# Engineering a minibinder against DNA-deoxyinosine glycosylase

The target was a bacterial DNA-deoxyinosine glycosylase.

Target sequence: MIETPDFNLSFEPLIFQNTEILILGSLPGRKSIELNQYYGHSRNRIWSILSYLKEKETPINYNDKKVFLNSLKIGLWDVAKSAIRKGSLDSNIKDERPNNIDLLTKTNPSIRIIGFNGKKSEQMFHKFFKLNPNIKYVSLPSSSPANMAINFENICKKWSQLFL

Starting binder sequence: QEPSFEDMSPEERDEMILRQLEPMSLAELMDVMEEILDEEGESDEEDAEILEAAAAAGEDDEEARQAMIARILEKYRRRAQ

The two are predicted to dock like this:
């Protein structure tokens, strides 16, 4: 009956007044939770990818990262509000509860592009939400350090779809 | 322009992954492995054994480091199939 589940809650959305592009992950990783920062793992490529594509210096501290995102009109969230992850004993209770992304887009009508950061976020999105005809949806290879199968040049090519 | 991962030979794929893993400390490799397992959504007994051995190992334990590298490489080889 009771294993104590690892109770993972996603962050509040990181959204700015004129955000046009929303990038959705699935759920925060361990390092991000430890730091209480989006994409906190030092090897996550999202910052270098966006810096390369927009020809800006890569921000280092988290406040600069937020200013950077604001300047690009990019917001961040995750599809799952909560979920359960287990280690060595694989209980099959994966109880994803979604964030209310429909409400976010309704209350932030400047959002016109949603980028799925990885297949898991995209699959999870389609499980809970219908596509909005006013929004362009873009599939992106994951910026996670676990995605070593795509080099920097090619991941940047795929991510450039956000700005086309 | 570099080819996609799927267009590479098996040897080229291994080299691409190993080049990224080789400079990592055991602690960094554990972090990467945990991120991989988060994306897969589950771990098997070998994953658990390797992570437990790495957690118990000293930072200079090359055998533990090489075991972690080998396991990560195996996971990428499976993705290519």
């Amino acid at each position: 009956m009771i294993e104590t589940p690892d109770f993972n809650l996603s962050f509040e959305p990181l959204i700015f007044q004129n955000t046009e592009i929303l990038i959705l992950g699935s759920l925060p990783g361990r390092k991000s939770i430890e730091l209480n920062q989006y994409y906190g793992h030092s090897r996550n490529r999202i910052w270098s990818i966006l810096s390369y594509l927009k020809e800006k210096e890569t921000p280092i501290n988290y406040n600069d990262k937020k200013v950077f995102l604001n300047s690009l009109k990019i917001g961040l969230w995750d599809v799952a509000k909560s979920a359960i992850r287990k280690g060595s004993l694989d209980s099959n209770i994966k109880d994803e509860r979604p964030n209310n992304i429909d409400l976010l887009t309704k209350t932030n009508p400047s959002i016109r592009i949603i980028g799925f950061n990885g297949k898991k976020s995209e699959q999870m999105f389609h499980k809970f939400f219908k596509l909005n005809p006013n929004i362009k949806y873009v599939s992106l290879p994951s910026s996670s350090p676990a995605n070593m199968a795509i080099n920097f040049e090619n991941i940047c090519k795929k991510w450039s779809q956000l700005f086309l | 322009q570099e080819p996609s991962f799927e267009d590479m030979s098996p040897e080229e794929r291994d080299e691409m992954i190993l080049r990224q893993l080789e400079p990592m400390s055991l602690a960094e490799l554990m972090d990467v492995m945990e991120e991989i397992l988060d994306e897969e959504g589950e771990s098997d007994e070998e994953d658990a054994e390797i992570l437990e051995a790495a957690a118990a190992a000293g930072e200079d334990d090359e055998e533990a480091r090489q075991a972690m590298i080998a396991r990560i490489l195996e996971k990428y080889r499976r993705r290519a199939q």

Nothing here was measured; every structure and every effect on binding is a computed prediction.

## The surface around target Met148

Step 1 introduced p.Leu21His + p.Asp31Lys + p.Glu34Val + p.Glu42Gly into the starting binder. Binder Leu21 had rested against target Met148, Asp31 had touched target His41, and Glu34 had formed a salt bridge with target Arg30, while Glu42 had no lasting partner. After these mutations, the binder was predicted to bind far more loosely, and the starting design remained the parent sequence. The variant could not be placed reliably on the target, so its contacts were unknown. Losing a hydrophobic contact together with a charge pair was a plausible cause, but no single mutation could be blamed.

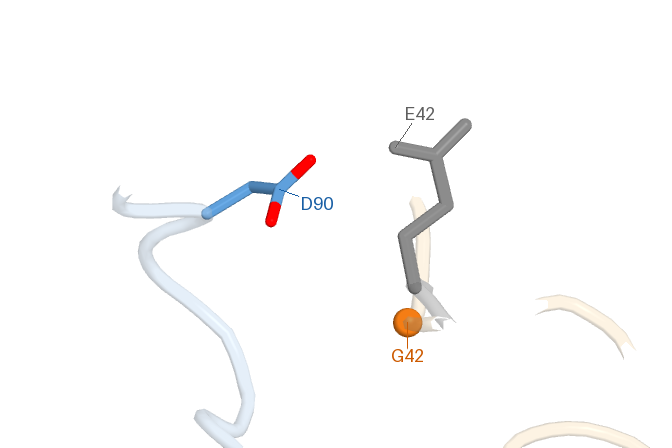
The p.Glu42Gly site near target Asp90, with the variant overlaid on the earlier design's pose, the old side chain in gray, the new one in orange and the target in blue. Dashes in these pictures mark polar contacts in a single prediction; some don't hold up in repeat predictions, and the text doesn't count them.

Step 2 made p.Ile17Tyr in helix 1, where the isoleucine had lain against target Met148. The variant's predicted binding roughly paralleled that of the parent sequence, which was kept. Tyr17 still touched target Met148, while binder Tyr76 gained packing against target Ala146 and lost its hydrogen bond to the Met148 backbone. The position appeared to accommodate an aromatic ring without profiting from it.

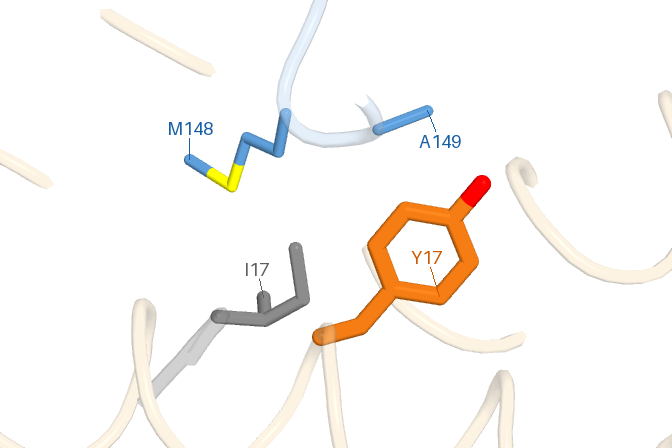
The p.Ile17Tyr site beside target Met148 and Ala149.

Step 3 combined p.Gln1Val + p.Gln20Glu + p.Tyr76Phe + p.Arg79Met. Binder Gln1 had hydrogen-bonded to target Lys157, and Arg79 had grazed target Ala146. Binder Gln20 and Tyr76 had each packed against target Met148 and hydrogen-bonded to its backbone, with Tyr76 also bonding to the backbone of Ala146. The variant showed poorer predicted binding and was set aside. No dependable model of its complex emerged. Phenylalanine lacks the tyrosine hydroxyl and glutamate lacks the glutamine amide, so the loss of donors for the target backbone may have contributed.

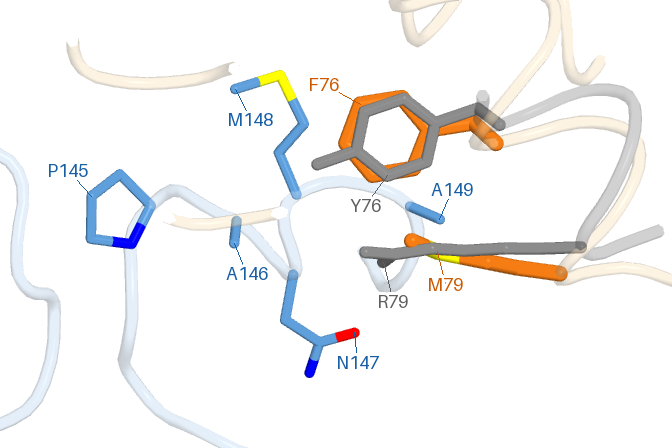
The p.Tyr76Phe + p.Arg79Met sites with the target loop from Pro145 to Ala149.

## The loops at target Pro28 and Ala149

Step 4 made p.Asp38His in helix 2. The aspartate had used its backbone to hydrogen-bond to target Lys120. In this variant, the modelled interaction with the target was strengthened, and it became the parent sequence. His38 hydrogen-bonded to the backbone of target Leu27 and Pro28 and lay against both residues and Gly29. Because the mutation stood alone, the gain could be assigned to it. The imidazole ring probably suited this loop by offering both a flat packing surface and hydrogen-bonding nitrogens.

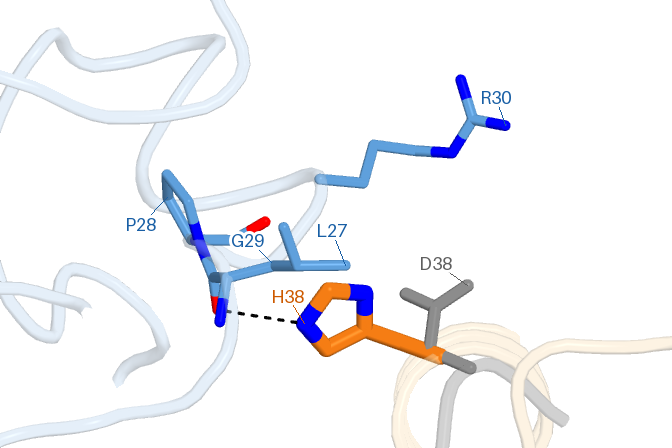
The p.Asp38His site with target Leu27, Pro28, Gly29 and Arg30.

Step 5 paired p.Met16Phe + p.Tyr76Gln. Binder Met16, in helix 1, had touched target Ala149 and Ile150. Binder Tyr76, in helix 4, had bonded to the backbone of target Ala146 and Met148 while leaning on the latter. For this pair, predicted binding was higher, and both mutations were carried forward. Phe16 extended the packing to target Asn151 and Gln76 reproduced the tyrosine's contacts, although binder Glu35 lost a hydrogen bond to target Ser144. The ring may have covered more surface while the amide stood in for the hydroxyl, but their contributions were not separated.

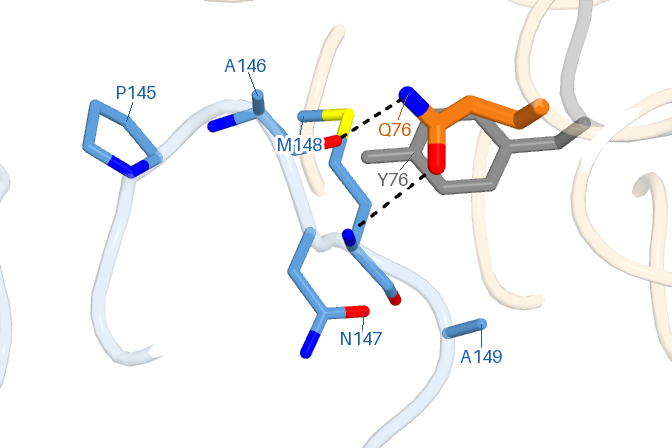
The p.Tyr76Gln site with target Pro145, Ala146, Asn147, Met148 and Ala149.

## Polar contacts across the interface

Step 6 made p.Glu28Asp, shortening a helix 2 residue that had formed a salt bridge with target Arg43. This mutation in the binder was expected to leave affinity essentially intact, and it was not adopted. Asp28 kept the salt bridge and also packed against the arginine, suggesting that charge mattered more here than side-chain length.

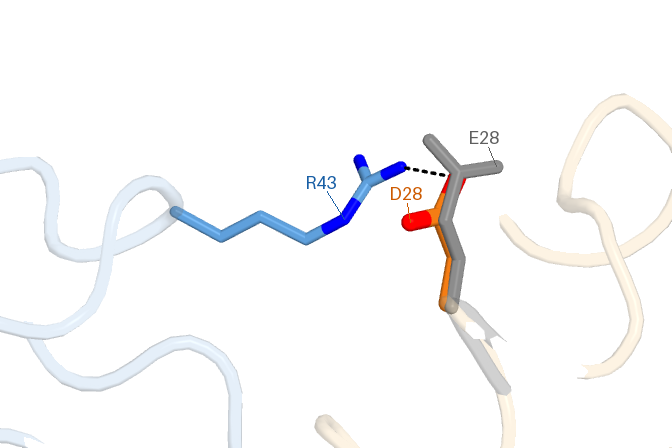
The p.Glu28Asp site with target Arg43.

Step 7 introduced p.Ser4Glu + p.Ser9Thr into the binder's N-terminal loop. Ser4 had only brushed target Asn154, and Ser9 had made no consistent contact. After these mutations, the binder was predicted to bind much as before, so the parent sequence stood. Neither new residue engaged the target steadily, which probably explained the tolerance. Elsewhere, binder His38 gained a hydrogen bond to target Arg85 and binder Ile72 reached target Met148, while binder Glu39 lost its bond to target Ser142.

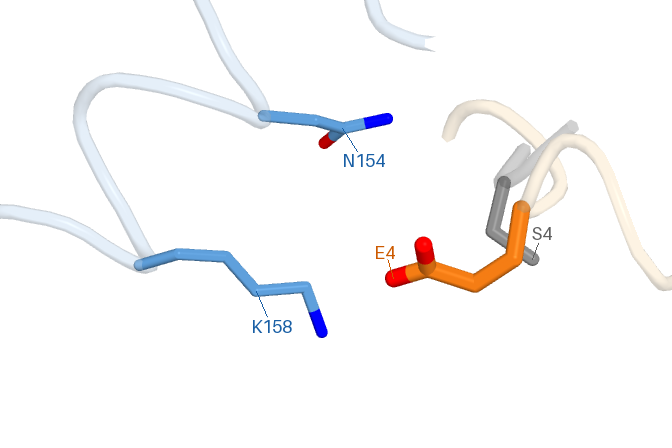
The p.Ser4Glu site with target Asn154 and Lys158.

Step 8 combined p.Glu2Arg + p.Glu39Ile + p.Glu42Asp. Binder Glu2 had hydrogen-bonded to target Asn151, and Glu42 had skimmed target Leu89. Binder Glu39 had bonded to target Ser142, touched target Ala146 and made a backbone hydrogen bond to target Lys120. The variant's computed binding fell far short of the parent sequence's, and it was discarded. Arg2 found no stable partner, Ile39 only grazed target Lys120, Ser144 and Ala146, and Asp42 scarcely reached target Asn92. Binder His38 also lost its packing against target Leu27. The missing hydrogen bonds at positions 2 and 39 were a likely cause.

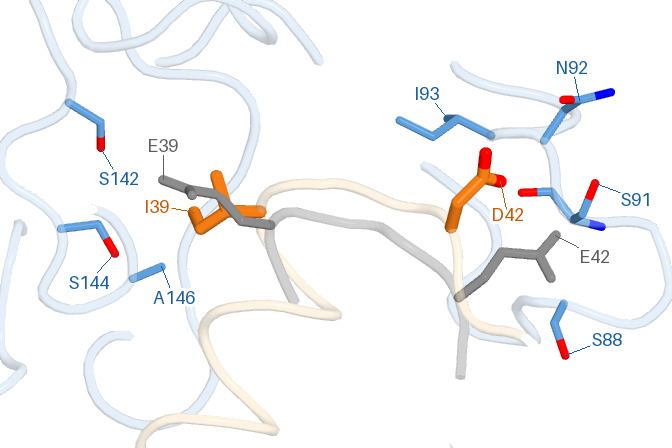
The p.Glu39Ile + p.Glu42Asp sites with target residues including Asn92, Ser142, Ser144 and Ala146.

Step 9 made p.Met24His + p.His38Tyr + p.Gln76Ala. Binder Met24 had rested on target Arg43, His38 had engaged the target loop from Leu27 to Gly29, and Gln76 had bonded to the backbone of target Ala146 and Met148. The variant showed much poorer predicted binding and was dropped.

His24 added a hydrogen bond to target Arg43, and Tyr38 kept the bond to target Pro28 but shifted from Leu27 toward Arg30 and Arg85. Ala76 hardly reached target Met148. Binder Ile72 and Arg79 picked up contacts nearby, whereas binder Glu2 and Glu39 lost bonds to target Asn151 and Ser142, respectively. Removing the amide at position 76 offered one explanation, although the other mutations could have shared the responsibility.

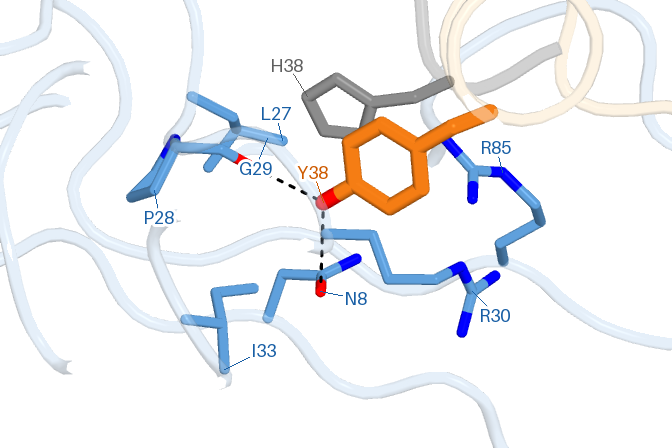
The p.His38Tyr site with target residues including Leu27, Pro28, Gly29, Arg30 and Arg85.

## The rim and the helices behind it

Step 10 introduced p.Ser4Glu + p.Met30Ile + p.Leu37Ile + p.Glu49Ala. Binder Ser4 and Leu37 had lightly touched target Asn154 and Arg85, respectively, while Met30 and Glu49 had no regular contact. In this variant, the predicted interaction was strengthened, and it became the parent sequence. Glu4 brushed target Lys158, and the other new residues had no steady target partner. Binder Glu34 and Glu35 now packed against target Arg30, with Glu35 also bonding to its backbone. Binder His38, however, lost packing against target Leu27 and Pro28, and binder Glu39 lost its bond to target Ser142. Helix 2 may have settled differently, but the mutated residues' own contacts did not explain the gain.

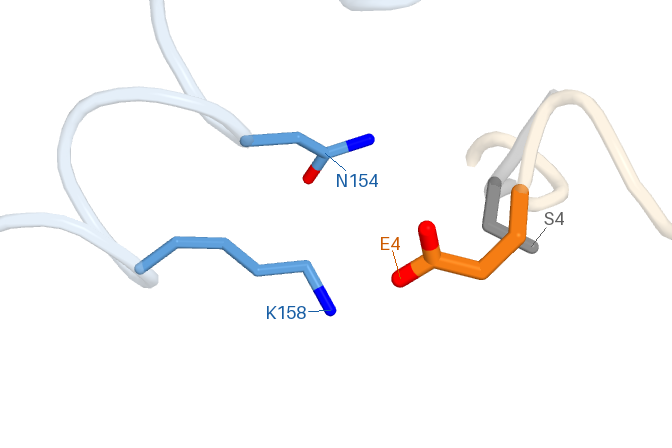
The p.Ser4Glu site shown alongside target Asn154 and Lys158.

Step 11 paired p.Phe5Ile + p.Met24Asp, both in binder loops. Phe5 had lain against target Ala149, and Met24 against target Arg43. For this pair, computed binding was lower, and the parent sequence was retained. Ile5 still touched target Ala149, and Asp24 formed a salt bridge with target Arg43. Binder Val32 and His38 gained contacts, but binder Glu2 lost its bond to target Asn151 and binder Glu35 let go of target Arg30. The new charge pair may not have repaid the cost of stripping water from a carboxylate, or the smaller residue at position 5 may have packed less well.

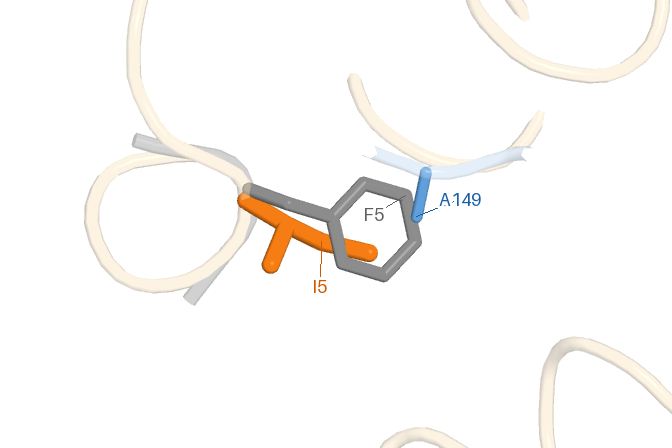
The p.Phe5Ile site with target Ala149.

Step 12 made p.Leu29Met + p.Glu40Asp + p.Arg65Lys. Binder Glu40 had just reached target Lys120, while Leu29 and Arg65 had no sustained contact with the target. These mutations in the binder were expected to raise affinity, and all entered the parent sequence. Asp40 remained at the edge of target Lys120, Met29 and Lys65 gained no partners, and binder Ile72 lost its contact with target Met148. The contacts did not account for the improvement.

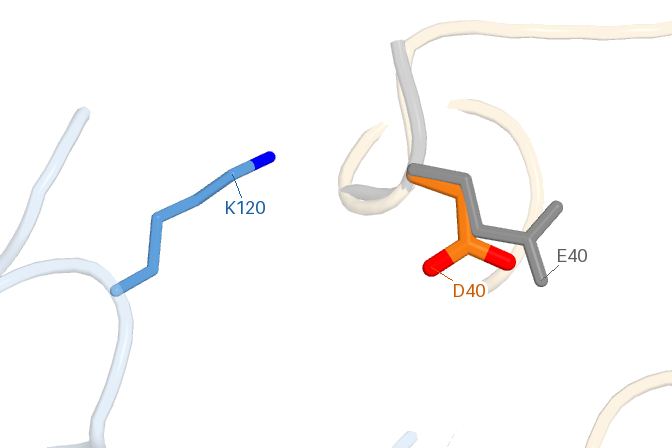
The p.Glu40Asp site with target Lys120.

## Target His41, Arg43 and the loop from Pro145 to Asn151

Step 13 combined p.Glu2Asp + p.Glu35Val + p.Ser43Glu + p.Glu45Asp. Binder Glu2 had bonded to target Asn151. Binder Glu35 had bonded to the backbone of target Arg30 and Lys31 and packed against Arg30, His41 and Pro145. Binder Ser43 had skimmed the target loop from Ser88 to Ser91, and Glu45 had touched target Leu89. After these mutations, the binder was predicted to bind about as before, and the parent sequence was kept.

Asp2 preserved the hydrogen bond, though close to the like charge of target Glu153. Val35 kept only the packing against target His41 and Pro145, and Glu43 and Asp45 made no lasting contact. The lost interactions were perhaps dispensable, unless opposing effects cancelled.

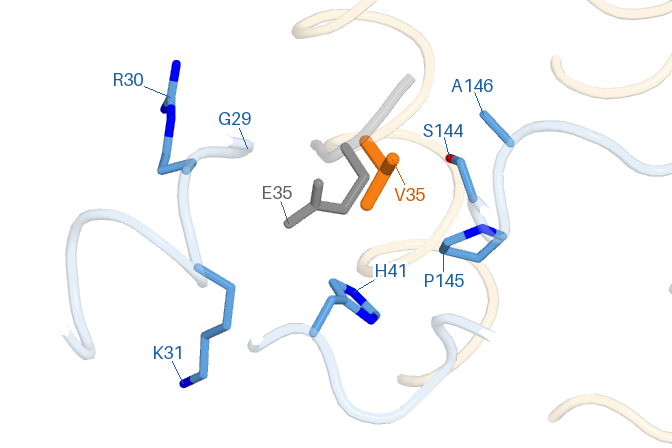
The p.Glu35Val site with target residues including Arg30, Lys31, His41 and Pro145.

Step 14 made p.Phe16Val + p.Gln76Leu. Binder Phe16 had covered target Ala149, Ile150 and Asn151, while Gln76 had bonded to the backbone of target Ala146 and touched Met148. In predicted binding, the variant greatly underperformed the parent sequence and was rejected. Val16 reached only target Ala149, and Leu76 touched target Met148 but made no hydrogen bond. Binder Phe5, Ile17 and Met24 gained packing on this loop, while binder Gly41 and Arg79 lost contacts with target Asn92 and Ala146, respectively. The result fitted a need for bulk at position 16, a donor at position 76, or both.

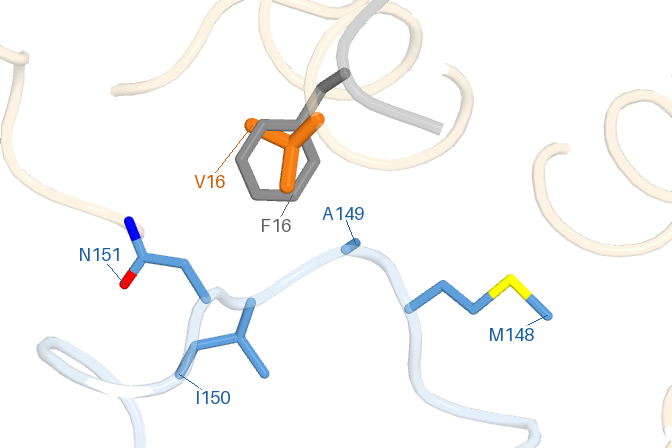
The p.Phe16Val site with target Met148, Ala149, Ile150 and Asn151.

Step 15 introduced p.Glu28Lys + p.Ile36Ala into helix 2. Glu28 had formed the salt bridge with target Arg43, and Ile36 had rested on target Ala146. The variant showed far poorer computed binding and was not carried forward. Lys28 had no steady partner, Ala36 only grazed target Ala146, and binder Met24 lost its packing against target Arg43. Since aspartate had been tolerated at position 28, charge reversal was a likely cause, possibly compounded by the smaller side chain at position 36.

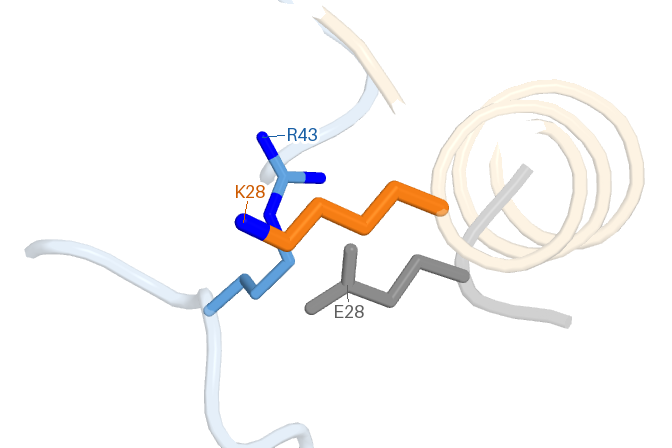
The p.Glu28Lys site with target Arg43.

## The interface as a whole

The best design was the parent sequence established in step 12. It was predicted to bind far better than the starting binder, and its interface was modelled with confidence. It carried p.Ser4Glu + p.Met16Phe + p.Leu29Met + p.Met30Ile + p.Leu37Ile + p.Asp38His + p.Glu40Asp + p.Glu49Ala + p.Arg65Lys + p.Tyr76Gln.

Final binder sequence: QEPEFEDMSPEERDEFILRQLEPMSLAEMIDVMEEIIHEDGESDEEDAAILEAAAAAGEDDEEAKQAMIARILEKQRRRAQ

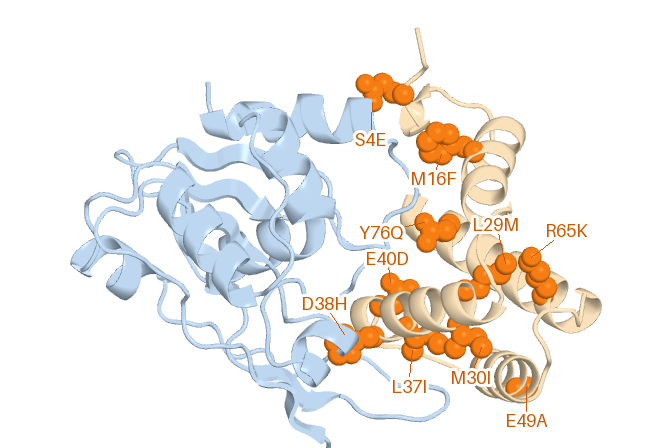
The whole final complex, with the target in pale blue, the binder in pale orange and the side chains that differ from the start as orange spheres.

The predictions favored a binder that covered the target loop from Ala146 to Asn151 with hydrophobic side chains and offered hydrogen bonds to its backbone. Binder Phe5, Phe16, Ile17, Leu21 and Ile36 supplied packing, and Gln20, Gln76 and Arg79 supplied the bonds. A large residue at position 16 and a donor at position 76 appeared preferable, although neither was tested alone.

Around that patch, the predictions favored histidine at binder position 38, against target Pro28 and Gly29, which was the only gain traced to a single mutation. They also favored an acidic residue at position 28 and methionine at position 24, both facing target Arg43. The best design retained glutamates at position 2 for target Asn151, at position 34 for target Arg30 and at position 39 for target Ser144.

The predictions disfavored variants with a positive charge at binder position 2 or 28, a smaller side chain at 16 or 36, a polar one at 21 or 24, or a nonpolar one at 34, 39 or 76. Each of these cautions came from mutations made in combination, so the cost of any one remained an inference.